Student: How does a binder grip a site where much of the hydrogen bonding on offer is bare backbone, set among arginines and small nonpolar patches? The target is an NYN domain-containing protein from Nocardioides, and the binder is a nanobody.

Target sequence: MVQTALLWDFDNVIVGKAHLRELASTLGALVDSGAPRIAAAHRHRYLAYRLLLSEHGFEVLSGGRRASGADRELLKRGRHLLGLGTRRFVVASNDGRFSALAPPGELQVVTMDPRQVSRRLARAAIDVRVLHIPNVGNRPEG

Starting nanobody: EVQLVESGGGVVQPGGSLRLSCVASRISIRDVNMAWYRQTPGNQRDWLATIKINGNIYYADSVKGRFTVSRDNAKNTVYLQMNSLRPEDTALYYCRDNIDGYWGQGTLVTVSS

Here is the predicted structure of the unmutated complex.
Amino acid sequence: MVQTALLWDFDNVIVGKAHLRELASTLGALVDSGAPRIAAAHRHRYLAYRLLLSEHGFEVLSGGRRASGADRELLKRGRHLLGLGTRRFVVASNDGRFSALAPPGELQVVTMDPRQVSRRLARAAIDVRVLHIPNVGNRPEG
Amino acid sequence: EVQLVESGGGVVQPGGSLRLSCVASRISIRDVNMAWYRQTPGNQRDWLATIKINGNIYYADSVKGRFTVSRDNAKNTVYLQMNSLRPEDTALYYCRDNIDGYWGQGTLVTVSS
């Protein structure tokens, strides 16, 4: 059994407020109930949504006010989890920075629009999956 | 332009074997990560296995030990060897270029007792 964690780049893979609970629920269903679920967001969205995300089992990290702060916190936590034995990550992001977890991590990338996944991230991933959220249109894979 | 064509699907009994092929045109499979997925009616496509550009191969837990991915770069073809097939392996099987996002049209595998 491969130890898996969910990393959610909240600023990058996001939907309108009315659909956010469904996105959180859909992402959470991609990992076992005991698997770590980590989200990170810019300080503004952290403050606005940390409780909602916590209700869905996410540990929420603040990226502060810097544009790359959330990514940095998620990567730091991802590297920590690798040291604890996690080998597979479900990564909700299009951002190529997350390629840094592979190797040794095995990345399953989850996105709302596969055309936006960076080529660097796609090369690092073992799987690229498009999310389908009811009542929120996804772009079809070509 | 780009085409991925799966073949080799069919009807087999439980415990049987099948070998699926995916022939690519207008891309070189050595330059992309190639993957296999399957789909049952009413469900999302499930990832099964990936062979990366560097040749490293990864499997979903549900098929590890029973399915084997290989490729032949000269024939521009990726294979999925499926052994010890079970009724729950019944699905439409797709190959995919996971870098560029191209899908094949699928080949049907039916495992029926």
């Amino acid at each position: 059994m491969v130890q898996t964690a969910l990393l959610w780049d909240f600023d990058n893979v996001i939907v309108g407020k009315a659909h956010l609970r469904e996105l959180a629920s859909t992402l959470g269903a991609l990992v076992d109930s005991g698997a770590p679920r980590i989200a990170a967001a810019h300080r503004h969205r952290y403050l606005a949504y940390r409780l909602l995300l916590s209700e869905h089992g996410f540990e929420v990290l603040s990226g502060g006010r810097r544009a790359s702060g959330a990514d940095r916190e998620l990567l730091k936590r991802g590297r920590h989890l690798l040291g604890l034995g996690t080998r597979r990550f479900v990564v909700a992001s299009n951002d190529g920075r997350f390629s840094a977890l592979a190797p040794p991590g095995e990345l399953q990338v989850v996105t709302m629009d596969p055309r936006q996944v960076s080529r660097r991230l796609a090369r690092a991933a073992i799987d690229v999956r498009v999310l389908h959220i009811p009542n929120v249109g996804n772009r079809p894979e070509g | 332009e780009v085409q991925l064509v799966e073949s080799g699907g069919g009807v087999v009994q439980p415990g049987g074997s099948l070998r699926l092929s995916c022939v690519a045109s207008r891309i070189s499979i050595r330059d992309v990560n190639m993957a296999w997925y399957r789909q049952t009616p009413g469900n999302q496509r499930d990832w099964l296995a990936t062979i990366k550009i560097n040749g490293n191969i990864y499997y979903a837990d549900s098929v590890k030990g029973r399915f084997t991915v290989s490729r032949d770069n000269a024939k521009n073809t990726v294979y999925l060897q499926m052994n010890s097939l079970r009724p729950e392996d019944t699905a439409l099987y797709y190959c995919r270029d996971n870098i560029d996002g191209y899908w094949g049209q699928g080949t049907l595998v039916t495992v029926s007792s």

Tutor: Backbone groups need partners at the right distance and angle. At the start, binder N33, W47, T50, K52 and R96 hydrogen-bond to the target backbone between A122 and V128. Numbering runs sequentially along each chain, not by an antibody scheme. Every structure and outcome here is a computed prediction, with nothing measured in an assay.

Student: Does the T50->I + K52->V variant still hold onto the target as well as before?

Tutor: No, it is predicted to hold on far less well. Binder T50 and K52 hydrogen-bond to the backbone of target I126 and A124, respectively. Isoleucine and valine side chains cannot do that, which may be why the variant has no reliable placement. The starting sequence remains the working design.

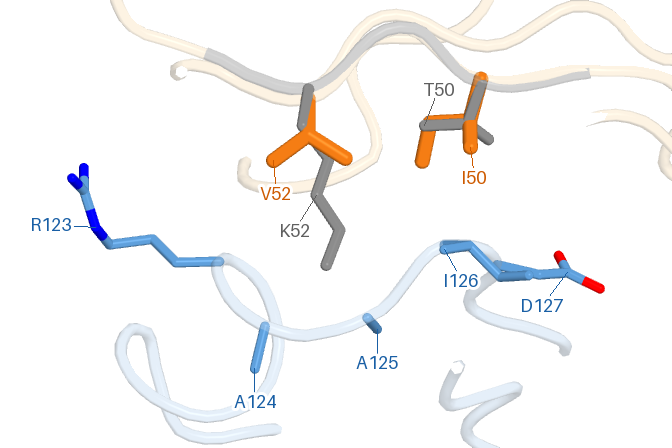
T50->I + K52->V overlaid on the earlier pose, with old side chains gray, new ones orange and target R123 through D127 blue. Each close-up shows one of several predicted models, with close polar atoms joined by dashes; the text goes by what most predictions agree on, which may be fewer bonds.

Student: Does N54->S + D100->N undermine what the working design already does well?

Tutor: No, it is predicted to build on it, and both mutations are carried forward. Binder position 100 trades a salt bridge with target R119 for a hydrogen bond, while position 54 has no lasting contact either way. These contacts don't explain the gain, and neither mutation can take sole credit.

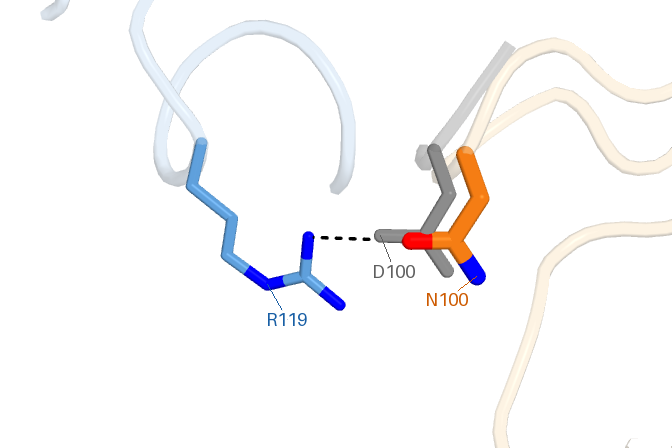
D100->N beside target R119.

Student: Does R96->W + N100->W hurt or help binding?

Tutor: It hurts predicted binding badly. Binder R96 hydrogen-bonds to the backbone of target V128, and binder N100 to target R119. With two tryptophans, no convincing complex emerges, perhaps because the bulky rings cannot reproduce those polar contacts.

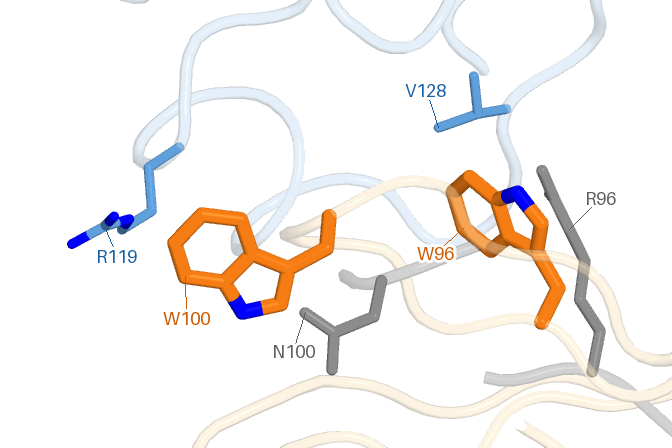
R96->W + N100->W with target R119 and V128.

Student: Is R30->E + N100->E enhancing, neutral or detrimental for computed affinity?

Tutor: Detrimental, by prediction. Binder E100 forms a salt bridge with target R119 in place of the hydrogen bond, and position 30 has no steady contact before or after. Pairing opposite charges need not pay, possibly because both must shed water, though the charge reversal at 30 could also matter.

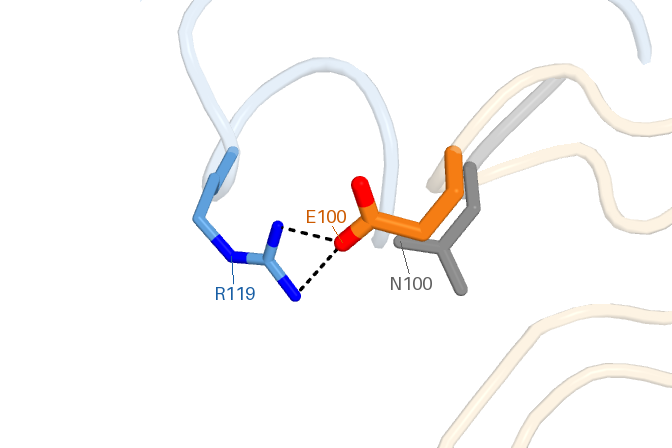
N100->E beside target R119.

Student: Does D31->T + I57->T disrupt association with the target?

Tutor: No, modelled association is promoted, and this becomes the working design. Neither binder position touches the target consistently, before or after. Elsewhere, binder K64 comes near the similarly charged target R88, so the contacts leave the improvement unexplained.

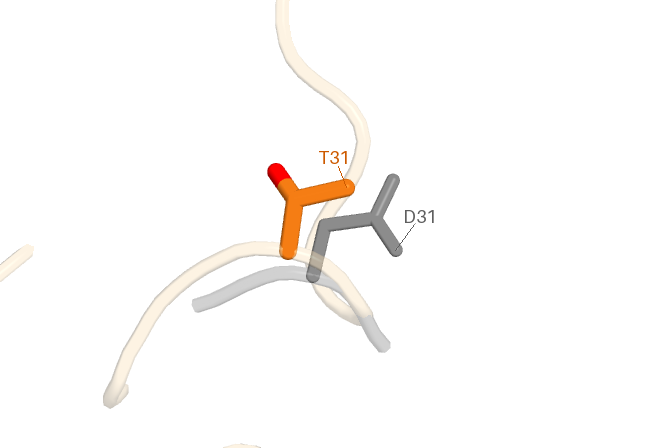
D31->T, with no target residue near enough to draw.

Student: Does the K52->M variant hold on as well as the working design?

Tutor: No, its predicted hold is much weaker. Methionine has roughly the reach of binder K52 but lacks the amino group that bonds to the backbone of target A124. The variant finds no dependable position, suggesting that this polar tip helps seat the binder.

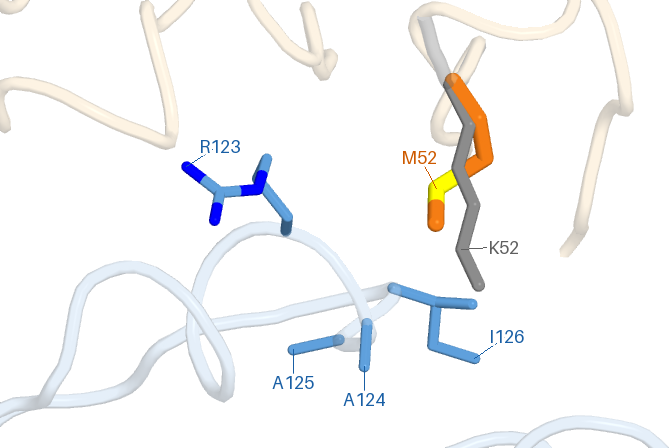
K52->M overlaid on the earlier pose, with target R123 through I126.

Student: Does N33->I + N98->D undermine the working design?

Tutor: Yes, severely, in the prediction. Binder N33 hydrogen-bonds to the backbone of target A122, R123 and A125, while binder N98 only grazes the site. The variant cannot be placed with confidence. Losing the amide at 33 is a plausible cause, but so is putting a charge near backbone carbonyls.

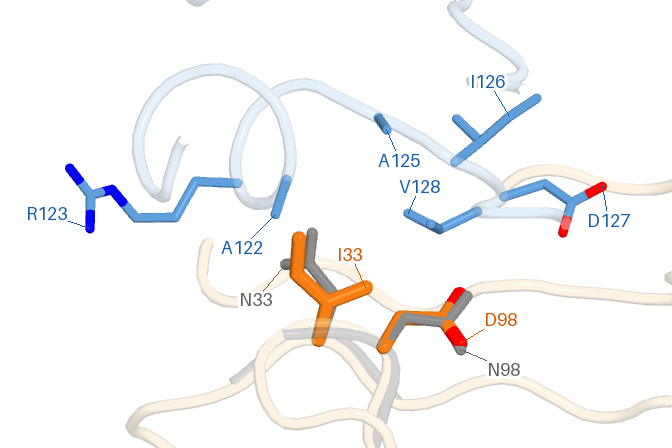
N33->I + N98->D overlaid on the earlier pose, with target A122, R123 and A125 through V128.

Student: Would you say G101->L hurts or helps?

Tutor: It helps predicted binding and joins the working design. Binder G101 has no stable contact, whereas leucine rests against target P114 and V128, probably gaining by covering that nonpolar patch. Binder K64 also no longer sits close to target R88.

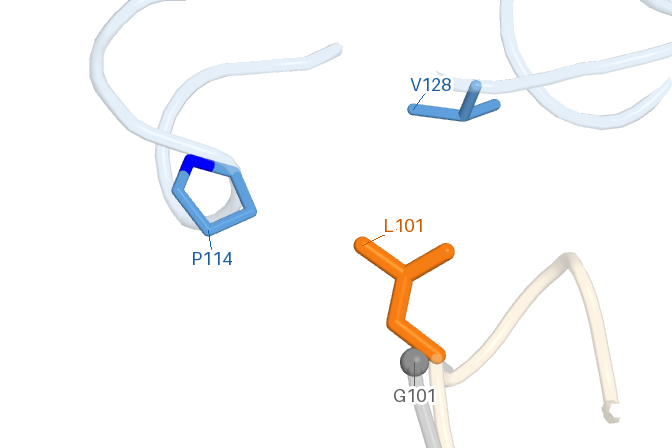
G101->L with target P114 and V128.

Student: How would you classify N33->Q + R96->Y: enhancing, neutral or detrimental?

Tutor: Highly detrimental to computed affinity, with no trustworthy pose. Binder N33 and R96 both bond to target backbone. Glutamine keeps the amide but moves it outward, and tyrosine lacks arginine's flexible, charged tip, so either could spoil the geometry.

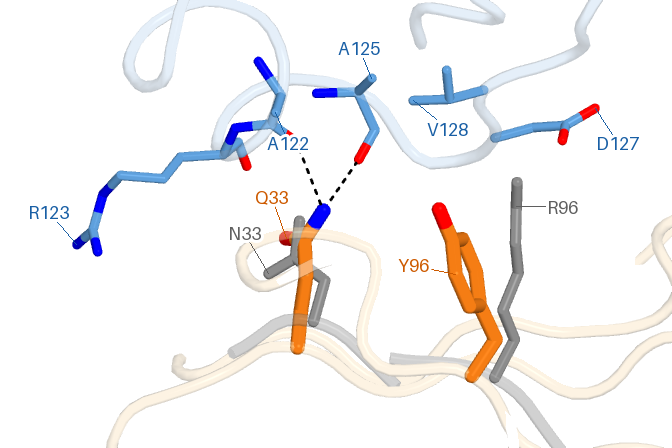
N33->Q + R96->Y with target A122, R123, A125, D127 and V128.

Student: Does L101->K disrupt association?

Tutor: Yes, predicted association suffers, so L101 stays. The binder's lysine still lies against target P114 but loses V128. A flexible chain with a charged end seems a poorer cover for this patch than branched leucine.

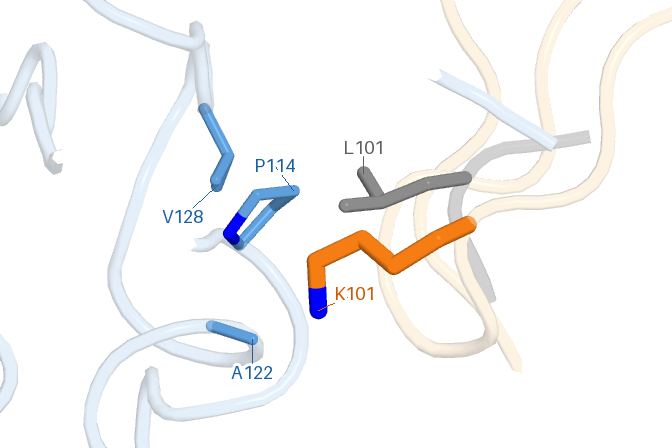
L101->K with target P114, A122 and V128.

Student: Does the I53->W variant still hold on as well?

Tutor: Yes, about as well, by prediction. Either binder side chain leans on target R123. The backbone of binder T31 gains a hydrogen bond to that arginine, and binder K64 again approaches target R88. With no clear net benefit, I53 stays.

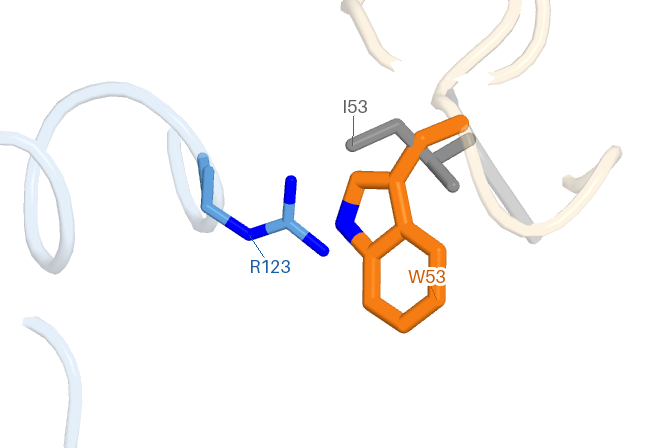
I53->W beside target R123.

Student: Does K52->F undermine what the working design does well?

Tutor: Yes, it is expected to weaken binding. The ring lies against target A124, A125 and I126, but the bond to the A124 backbone goes, as does binder N33's bond to target A125. As with methionine, nonpolar bulk appears not to replace lysine's hydrogen bond.

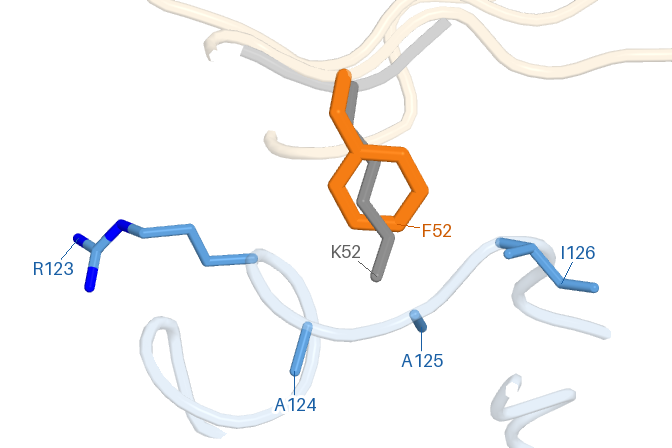
K52->F with target R123 through I126.

Student: Does T50->L hurt or help?

Tutor: It hurts modelled binding. Leucine still touches target I126 but cannot bond to its backbone, and binder W47 loses its packing against target R88. The larger side chain may be crowding its neighbours.

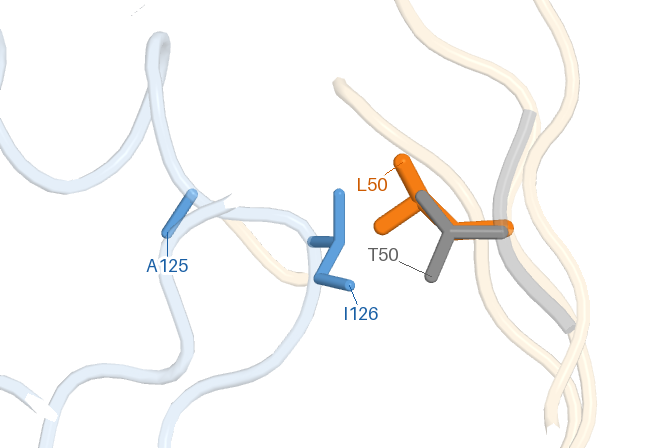
T50->L with target A125 and I126.

Student: Is I99->W + N100->Q enhancing, neutral or detrimental?

Tutor: Strongly detrimental to predicted affinity. Binder position 99 shifts its packing from target A122 and R123 to R119 and A122. Binder N100 by now only brushes R119, and glutamine makes no steady contact. Binder R96 gains a salt bridge with target D127, which does not rescue the design. Tryptophan may fit poorly, but its effect isn't isolated.

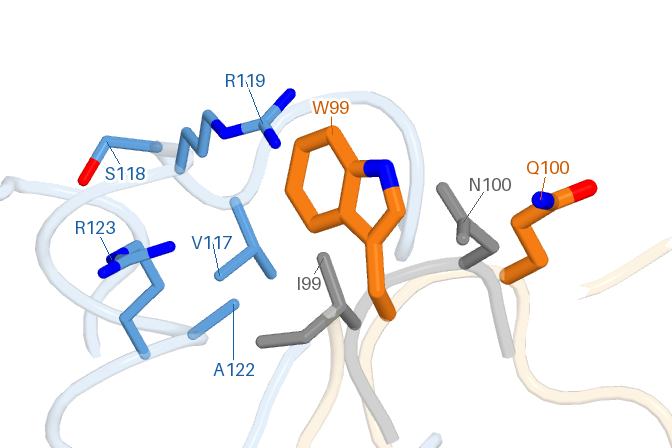
I99->W + N100->Q with target V117, S118, R119, A122 and R123.

Student: Does T50->A + Y59->F disrupt association?

Tutor: No, computed association is essentially unaffected, and the working design stands. Binder A50 keeps the packing against target I126 without the hydrogen bond. Binder position 59 bonds to target R88 through its backbone, which phenylalanine preserves. So the hydroxyl at 50 looks dispensable, and leucine's trouble is more likely its size.

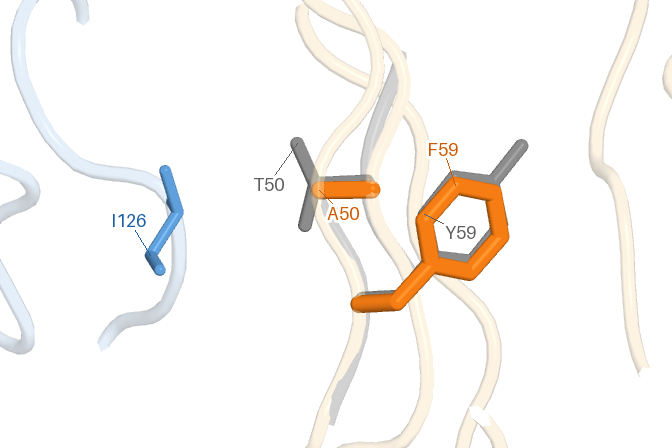
T50->A + Y59->F with target I126.

Student: Does the L101->H variant hold on as well as before?

Tutor: Yes, it is predicted to hold about as well, and the working design keeps its leucine. Binder H101 covers target P114 and V128 and adds a hydrogen bond to the P114 backbone. Packing against both residues, which lysine fails to do, seems to be what counts.

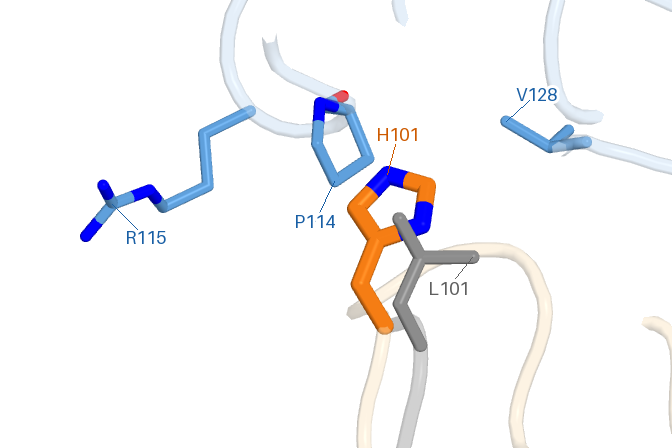
L101->H with target P114, R115 and V128.

Student: Does T50->S + Y58->M undermine the working design?

Tutor: Yes, it is predicted to undermine it severely. Binder S50 keeps the backbone bond to target I126 but loses the packing, while M58 still touches target E106 and I126. Binder W47 and Y59 both lose target R88, although binder N98 gains a bond to the I126 backbone. Removing a methyl group and a ring together may loosen this flank.

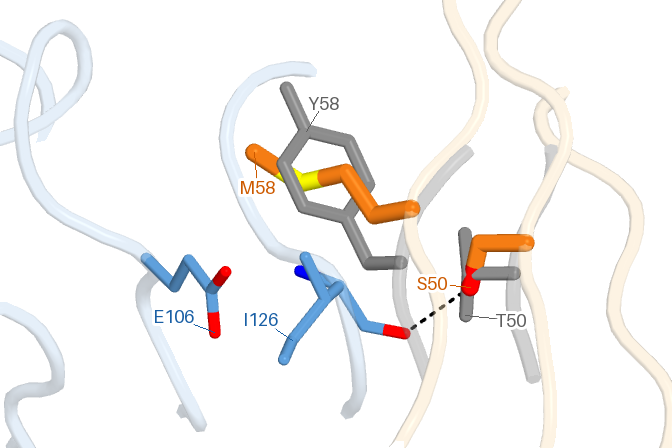
T50->S + Y58->M with target E106 and I126.

Student: Does Y58->L + N100->A hurt or help?

Tutor: It greatly hurts predicted binding, leaving no reliable pose. Binder Y58 lies against target E106 and I126, whereas binder N100 hardly reaches target R119. That makes the lost ring the likelier cause, though neither mutation is tested alone.

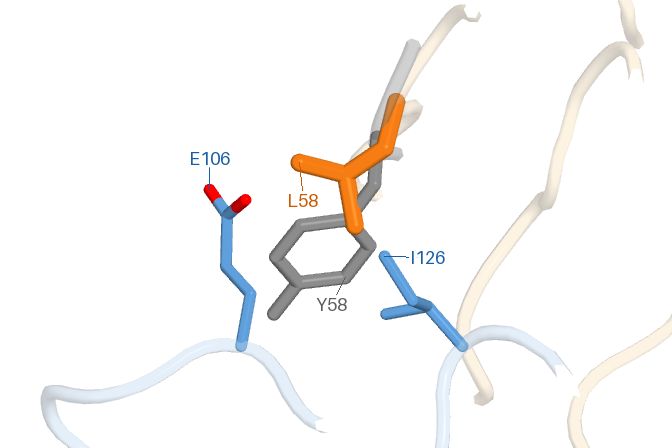
Y58->L with target E106 and I126.

Student: Which design is best overall?

Tutor: The one carrying D31->T + N54->S + I57->T + D100->N + G101->L. It is predicted to bind far better than the start, with a confidently modelled interface.

Final sequence: EVQLVESGGGVVQPGGSLRLSCVASRISIRTVNMAWYRQTPGNQRDWLATIKISGNTYYADSVKGRFTVSRDNAKNTVYLQMNSLRPEDTALYYCRDNINLYWGQGTLVTVSS

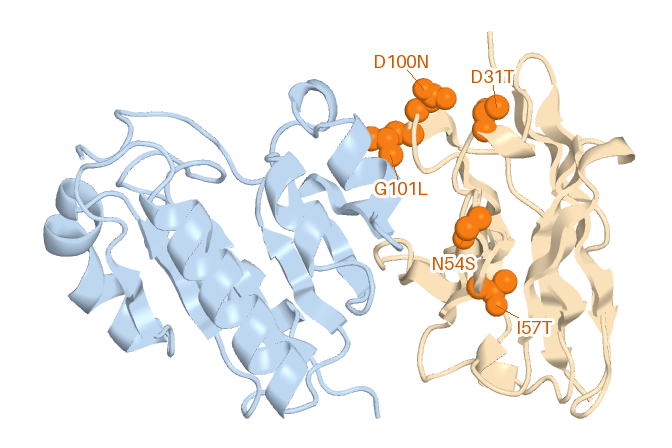
The final complex, with the target pale blue, the binder pale orange and side chains that differ from the start as orange spheres.

Student: What does this target want from a binder?

Tutor: The predictions favor well-placed hydrogen bonds to the target backbone from A122 to V128, supplied by binder N33, K52 and R96. The case is clearest for K52, since the others change only in pairs. Binder Y37 and W47 also engage target D127 and I126, respectively, but are never varied.

Around that core, they favor a small residue at binder position 50 that still packs against target I126, and leucine or histidine at 101 to cover target P114 and V128. Tyrosine at 58 and isoleucine at 99 are probably worth keeping, neutral asparagine seems to suit 100, and 53 tolerates a larger ring. The predictions argue against making the polar anchors nonpolar, enlarging position 50 or placing lysine at 101, and an added salt bridge does not necessarily improve predicted binding.